The target was the ubiquitin-like modifier HUB1.

Target sequence: MIEVIVSDRLGKKIVVKCLEEDTVEDFKKMVSLQMGGSSYKKLVLQKGNSVLKDHITLEDYEIHNGTHLELYYS

Starting nanobody sequence: EVQLVESGGGLVQPGGSLRLSCAASGFTISDTATAWYRQAPGKGRELVAGISTTGSTLYADSVKGRFTISRDNAKNTLYLQMNSLRPEDTAVYYCAALLLGERTPIYYLHWGQGTLVTVSS

This is the structural model for those sequences.
């Protein structure tokens, strides 16, 4: 398992302990819990300048322990 | 019909421990993300801990190292082990599951009724 850090525009951070094999979609479902379970499909995750697609795995985006992602709403 | 039934709440002294249980019916608990939320008097409902289908977890900063979310798939039950309890942990604790709506492509939280935890000397 790895720890991934997610920050929103306000600088609020959450840490998700997860598997590199998880899809971005399943990861977004976990992040959505912090928002009270509002539709995870409205969440947009970025790694640097790259917007992450739901069906791709974290490892395919080279997301590893300590990787920082930015959270936006679409 | 989906149901989530919490149990295990009660009165405990600071530094004590409790284990909350959430029995699920109408769906398989390991098929979706599930979570514990809490609501203290006069405050909004906040996430305490979540667990995914693959066992990924997240915790509120205020409970990290003290609380553990887990599940028993054979019993279709979600757990929250609460250690080193503080008066600030006093709240109604709710079990929730992120379920897909039958007629929409949107996930919704389905809520249990809640179980009261009081931490007081």
């Amino acid at each position: 398992m790895i720890e991934v850090i997610v920050s929103d525009r306000l600088g609020k951070k959450i840490v998700v302990k997860c598997l590199e094999e998880d899809t971005v979609e399943d990861f977004k479902k976990m992040v959505s819990l912090q928002m009270g379970g509002s539709s995870y499909k409205k969440l947009v995750l970025q790694k640097g300048n790259s917007v992450l697609k739901d069906h791709i795995t974290l490892e395919d985006y080279e997301i590893h322990n300590g990787t920082h992602l930015e959270l936006y709403y679409s | 019909e989906v149901q989530l039934v919490e149990s295990g709440g009660g009165l405990v002294q600071p530094g004590g421990s409790l284990r909350l249980s959430c029995a699920a019916s109408g769906f398989t608990i390991s098929d979706t993300a599930t979570a514990w939320y809490r609501q203290a008097p006069g405050k909004g409902r906040e996430l305490v801990a979540g667990i995914s289908t693959t066992g990924s977890t997240l915790y509120a900063d205020s409970v990290k190292g003290r609380f553990t979310i887990s599940r028993d798939n054979a019993k279709n039950t979600l757990y929250l082990q609460m250690n080193s309890l503080r008066p600030e942990d006093t709240a109604v604790y709710y079990c929730a599951a992120l379920l897909l709506g039958e007629r929409t492509p949107i996930y919704y939280l389905h809520w249990g009724q809640g179980t009261l935890v009081t931490v007081s000397s």

Every structure and every statement about binding here came from computational prediction, not from measurement.

## Round 1: T34P/T57V

With T34P/T57V, predicted binding deteriorated sharply versus the starting design, which remained the running best. The binder's T34, in CDR1, had grazed target L33, while its T57, in CDR2, had formed a backbone-to-backbone hydrogen bond with target strand residue K17. The variant could not be placed reliably. Proline may have distorted the binder's backbone, but neither mutation was tested alone.

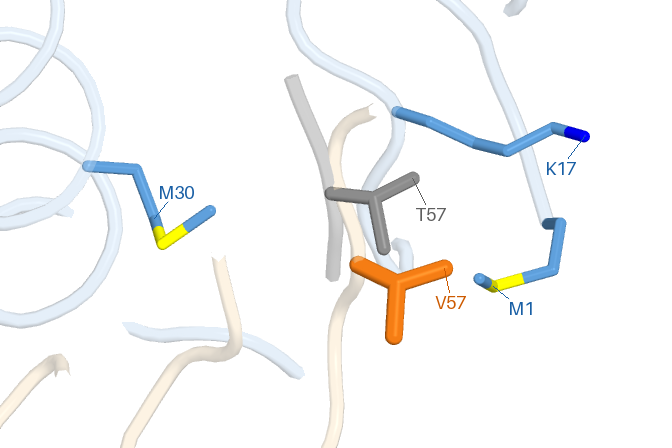
T57V near target M1, K17 and M30, with the old side chain gray, the new one orange and target residues blue. Dashes in these pictures mark polar contacts in a single prediction; the discussion ignores those that don't recur across predictions.

## Round 2: G50I/L58N

Scoring G50I/L58N suggested much poorer binding. In CDR2, G50 had lain close to target M30 and L33, and the binder's L58 had packed against target V16 and M30. No dependable pose emerged. Isoleucine may have crowded this nonpolar patch, or polar asparagine may have covered it poorly.

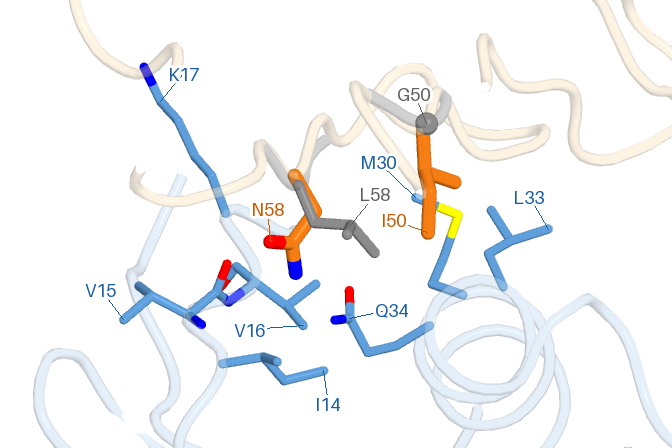
G50I/L58N laid onto the earlier pose, near target V16, M30 and L33.

## Round 3: S52G/T57E

Predicted binding after S52G/T57E improved, and this design became the running best. Glycine gave up most of serine's contact with target M30, while glutamate kept the backbone bond to target K17. Nearby in CDR2, T54 gained packing against target D22, and the binder's S56 traded its hydrogen bond to that residue for contact with target M30. A negative charge near the target lysine may have helped, although no salt bridge appeared.

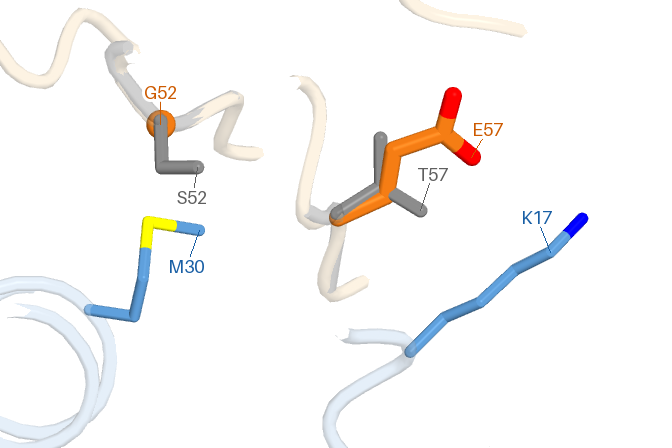
S52G/T57E beside target K17 and M30.

## Round 4: L109F

L109F was predicted to weaken binding greatly versus the running best. The CDR3 leucine had rested on the target loop at G36 and G37. Phenylalanine kept both contacts and also reached target L33, so lost contact did not explain the result. A rigid ring may have fitted the exposed glycine backbone less comfortably.

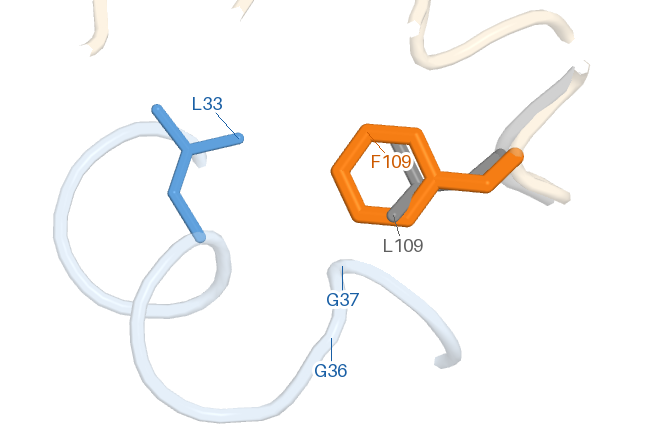
L109F beside target L33, G36 and G37.

## Round 5: G52I/L109W

Scoring G52I/L109W pointed to far poorer binding. Both mutations added bulk, one where CDR2 brushed target M30 and the other where CDR3 lay against target G36 and G37. The binder no longer had a credible placement, perhaps because one or both sites were overfilled.

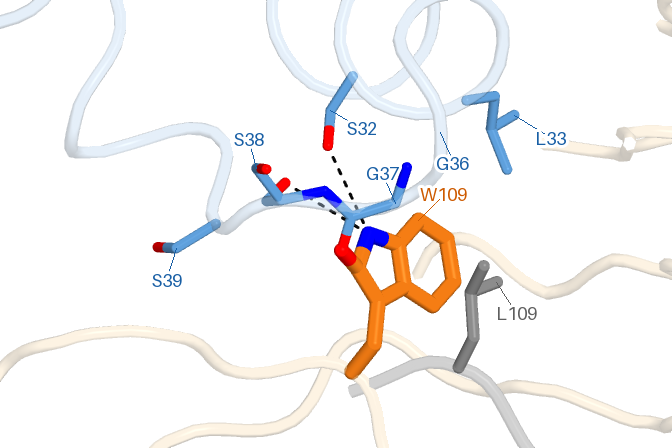
L109W near target S32, L33 and G36 through S39.

## Round 6: L109S

Modelled binding after L109S was greatly reduced. Serine replaced leucine's packing on the target's glycine pair with a hydrogen bond to the backbone of target G36. The pose shifted, and the binder's L98 lost contact with target K29. One polar bond apparently could not replace the nonpolar surface of leucine.

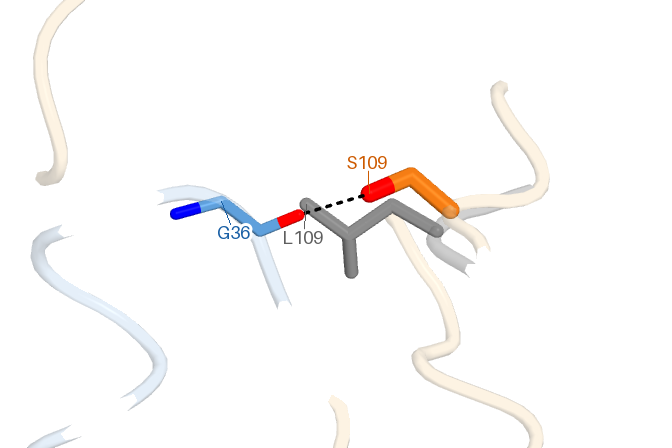
L109S beside target G36, with the old binder laid onto the new pose.

## Round 7: L109Y

With L109Y, computed binding fell far below that of the running best. Leucine had fitted against target G36 and G37, whereas tyrosine yielded no trustworthy complex. Together with the phenylalanine result, this suggested that the loop was a poor seat for an aromatic ring.

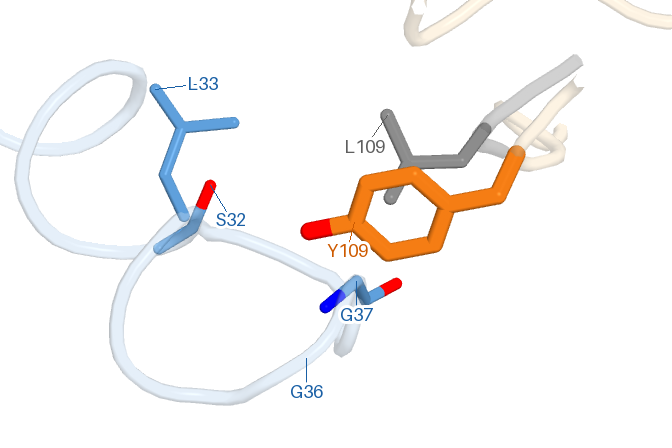
L109Y near target S32, L33, G36 and G37.

## Round 8: L58K

Scoring L58K suggested much weaker binding. This CDR2 leucine had covered the nonpolar patch around target M30, where a helix met a strand, and the variant had no reliable pose. Burying lysine there would probably have stripped water from its charge without supplying a partner.

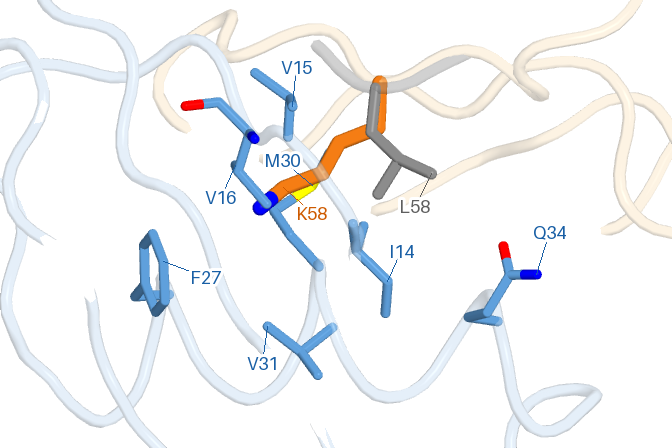
L58K laid onto the earlier pose, near target I14, V16, F27 and M30.

## Round 9: S56L/P105K

Predicted binding after S56L/P105K dropped steeply. In CDR2, S56 had packed against target C18 and M30, but in a shifted pose leucine met target L33. CDR3 position 105 went from grazing target K41 to grazing target V15. The binder's A35 lost target L33 and its T54 lost target D22, so the new contacts came at the expense of established ones.

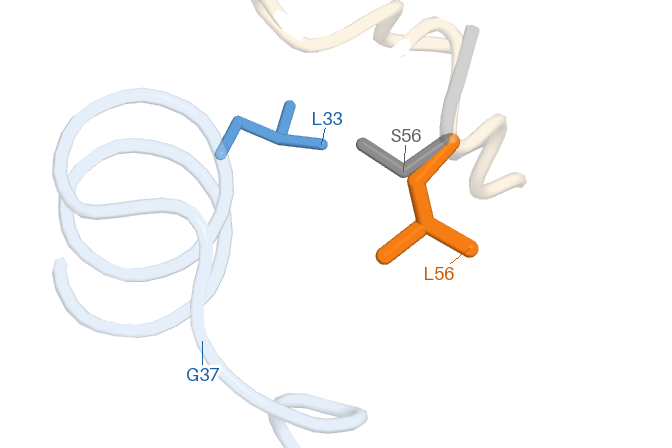
S56L near target L33 and G37, with the old binder laid onto the new pose.

## Round 10: A35G/G55E

With A35G/G55E, modelled binding deteriorated markedly versus the running best. Glycine removed the CDR1 methyl group that had pressed on target L33, while CDR2 position 55 only skimmed target M1 before and after. The binder gained packing from A33 to target K29 and a salt bridge from K64 to target E3, yet these did not compensate. The missing methyl was a plausible cause, though it was not isolated.

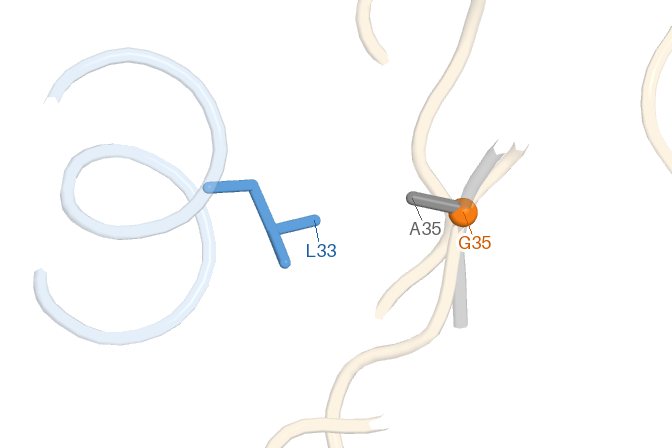
A35G beside target L33.

## Round 11: A33L/L58W

Scoring A33L/L58W indicated far poorer binding. The binder's A33, in CDR1, had contacted target L33, and its L58 had sat against target M30. With both side chains enlarged, no convincing pose was found, possibly because the target helix left too little room.

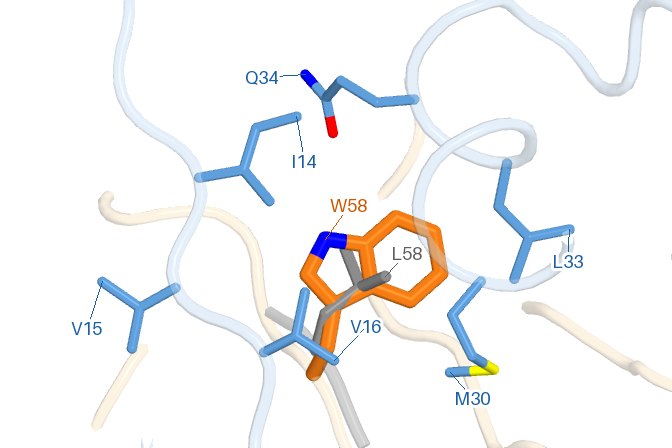
L58W laid onto the earlier pose, near target I14, V16, M30 and L33.

## Round 12: Y107Q

Computed binding after Y107Q improved, and the mutation joined S52G/T57E in the running best. The CDR3 tyrosine had packed against target K29 and Y40. Glutamine retained the latter contact and formed hydrogen bonds to target S32 and the backbone of target G37. Its flexible amide, both donor and acceptor, seemed well suited to the polar groups where the helix gave way to a loop.

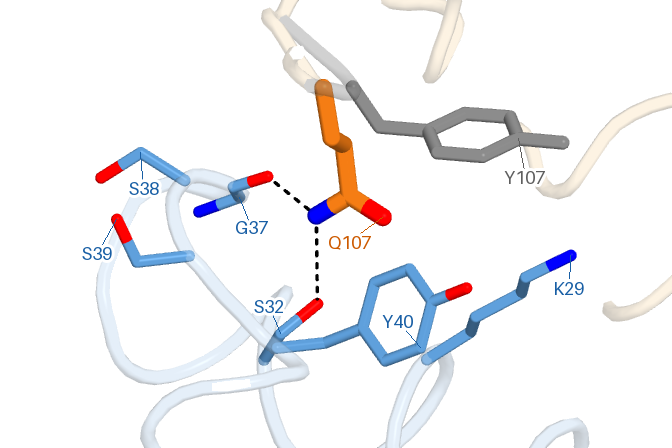
Y107Q among target K29, S32, G37 and Y40.

## Round 13: G52S/E57T

G52S/E57T was predicted to bind far less well than the running best. Restoring both original CDR2 residues left no reliable pose, where glycine had brushed target M30 and glutamate had paired with the backbone of target K17. The binder's Q107 apparently could not sustain the interface without the earlier changes.

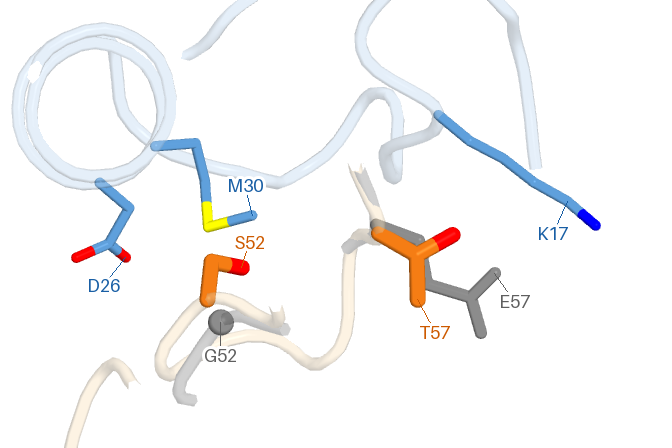
G52S/E57T laid onto the earlier pose, near target K17, D26 and M30.

## Round 14: L109A

Scoring L109A suggested a large loss of binding. Unlike leucine on target G36 and G37, alanine made no lasting contact, probably for lack of reach. The binder's Q107 lost its bond to target S32, and its T54 lost target D22. New contacts from binder S56, E57 and L58 to target D22, K17 and V16, respectively, did not make up the difference.

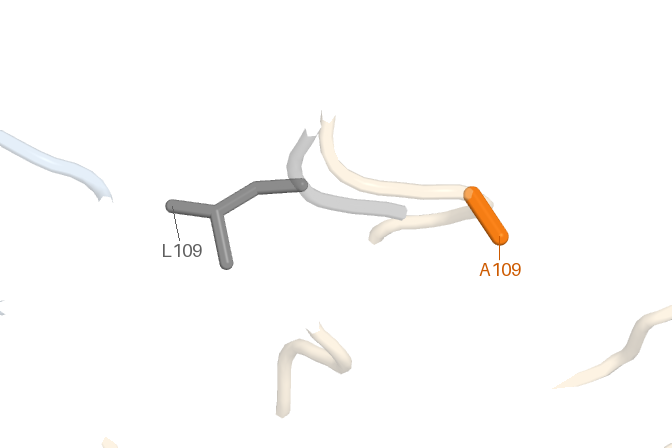
L109A with the old binder laid onto the new pose and no target residue close enough to draw.

## Round 15: E57D

Predicted binding after E57D was severely reduced. Aspartate kept the charge but was one methylene shorter, and the backbone bond to target K17 gave way to glancing contacts. The binder's S56 also lost target M30, and its Q107 lost both hydrogen bonds. Negative charge alone therefore seemed insufficient at this CDR2 position.

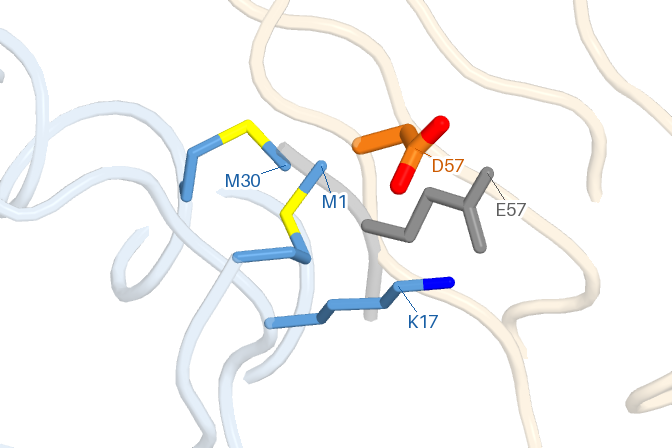
E57D near target M1, K17 and M30.

## Round 16: G55V/S56F

With G55V/S56F, expected binding fell far short of the running best. The binder's G55 had skimmed target M1, and its S56 had nestled against target C18 and M30. The variant could not be positioned with confidence. Valine may have strained the CDR2 turn, or phenylalanine may have exceeded the available space.

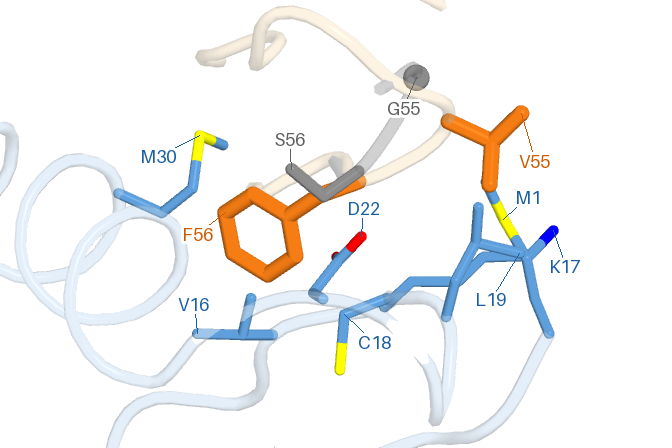
G55V/S56F laid onto the earlier pose, near target M1, C18, D22 and M30.

## Round 17: T53I

Scoring T53I suggested much poorer binding. The CDR2 threonine had made only slight contact with target D26, yet isoleucine left no dependable pose. That contact did little to explain the loss, although the hydroxyl may have supported the loop's shape or suited the acidic neighbour.

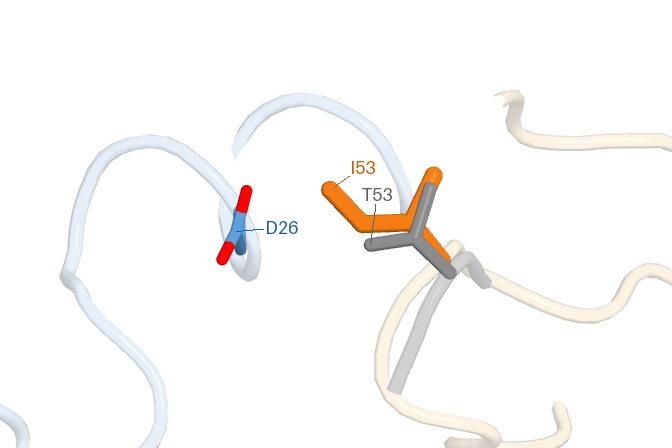
T53I laid onto the earlier pose, beside target D26.

## Round 18: T54S/Q107Y

Modelled binding after T54S/Q107Y was essentially unchanged, and the running best was retained. In CDR2, serine kept the hydrogen bond to target D22 but lost threonine's packing. In CDR3, tyrosine exchanged glutamine's two hydrogen bonds for a bond and packing with target K29, while still contacting target Y40. Since glutamine had earlier been favored, serine may have offset the reversal, but it was not tested alone.

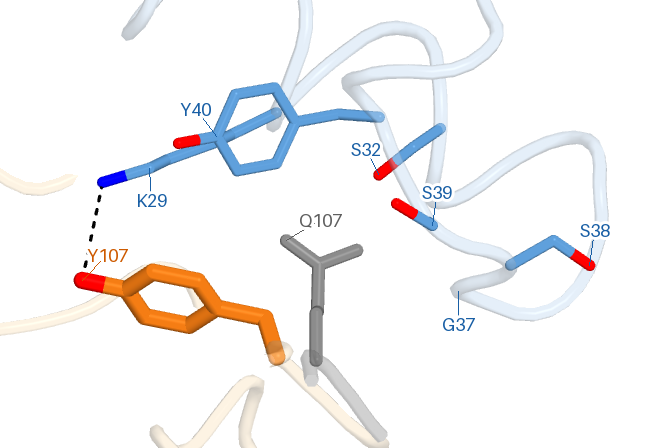
Q107Y among target K29, S32, G37 and Y40.

## Round 19: E57T

With E57T, predicted binding deteriorated sharply versus the running best. Glutamate had held the backbone bond to target K17, whereas threonine gave no credible pose. Threonine had made that same bond in the starting design, so the need for glutamate apparently depended on the binder's G52, Q107 or both.

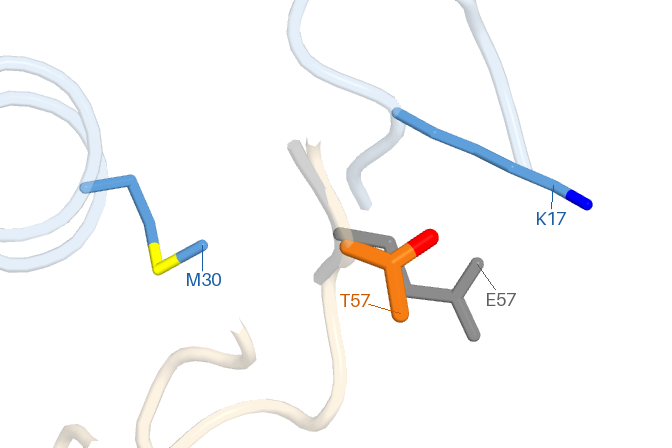
E57T laid onto the earlier pose, near target K17 and M30.

## What the predictions favored

The best design overall came from round 12 and carried S52G/T57E/Y107Q. It had a confidently modelled interface and was predicted to bind far better than the starting design.

Final sequence: EVQLVESGGGLVQPGGSLRLSCAASGFTISDTATAWYRQAPGKGRELVAGIGTTGSELYADSVKGRFTISRDNAKNTLYLQMNSLRPEDTAVYYCAALLLGERTPIQYLHWGQGTLVTVSS

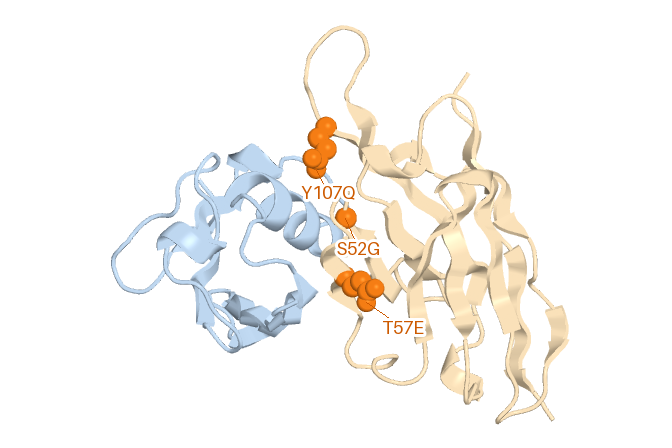
The whole final complex, with the target pale blue, the binder pale orange and the side chains changed by S52G/T57E/Y107Q as orange spheres.

The predictions favored a binder that covered HUB1's nonpolar surface with small and medium aliphatic side chains. Binder A35 and framework L47 met target L33, whose backbone also took a hydrogen bond from framework Y37. Binder L58 covered target I14 and M30, binder L98 lay against target K29 and G37, and binder L109 rested on target G36 and G37. Leucine was preferred at position 109 over every smaller, polar or aromatic replacement tried.

Around this surface, the predictions favored well-placed polar groups on the binder. Position 54 offered a hydroxyl to target D22, from either threonine or serine. Position 57 paired with the backbone of target K17, and in the final design glutamate there was strongly preferred to aspartate or threonine. Glutamine at position 107 linked target S32 and G37 while packing against target Y40, although tyrosine did about as well alongside T54S.

The predictions disfavored lysine at binder position 58 and isoleucine at 53. Variants with larger hydrophobic residues at binder positions 33, 50, 52, 55 or 56 also fared badly, though always with a second mutation present. On that evidence, predicted binding was best served by keeping those positions small and preserving the leucines and hydrogen bonds around them.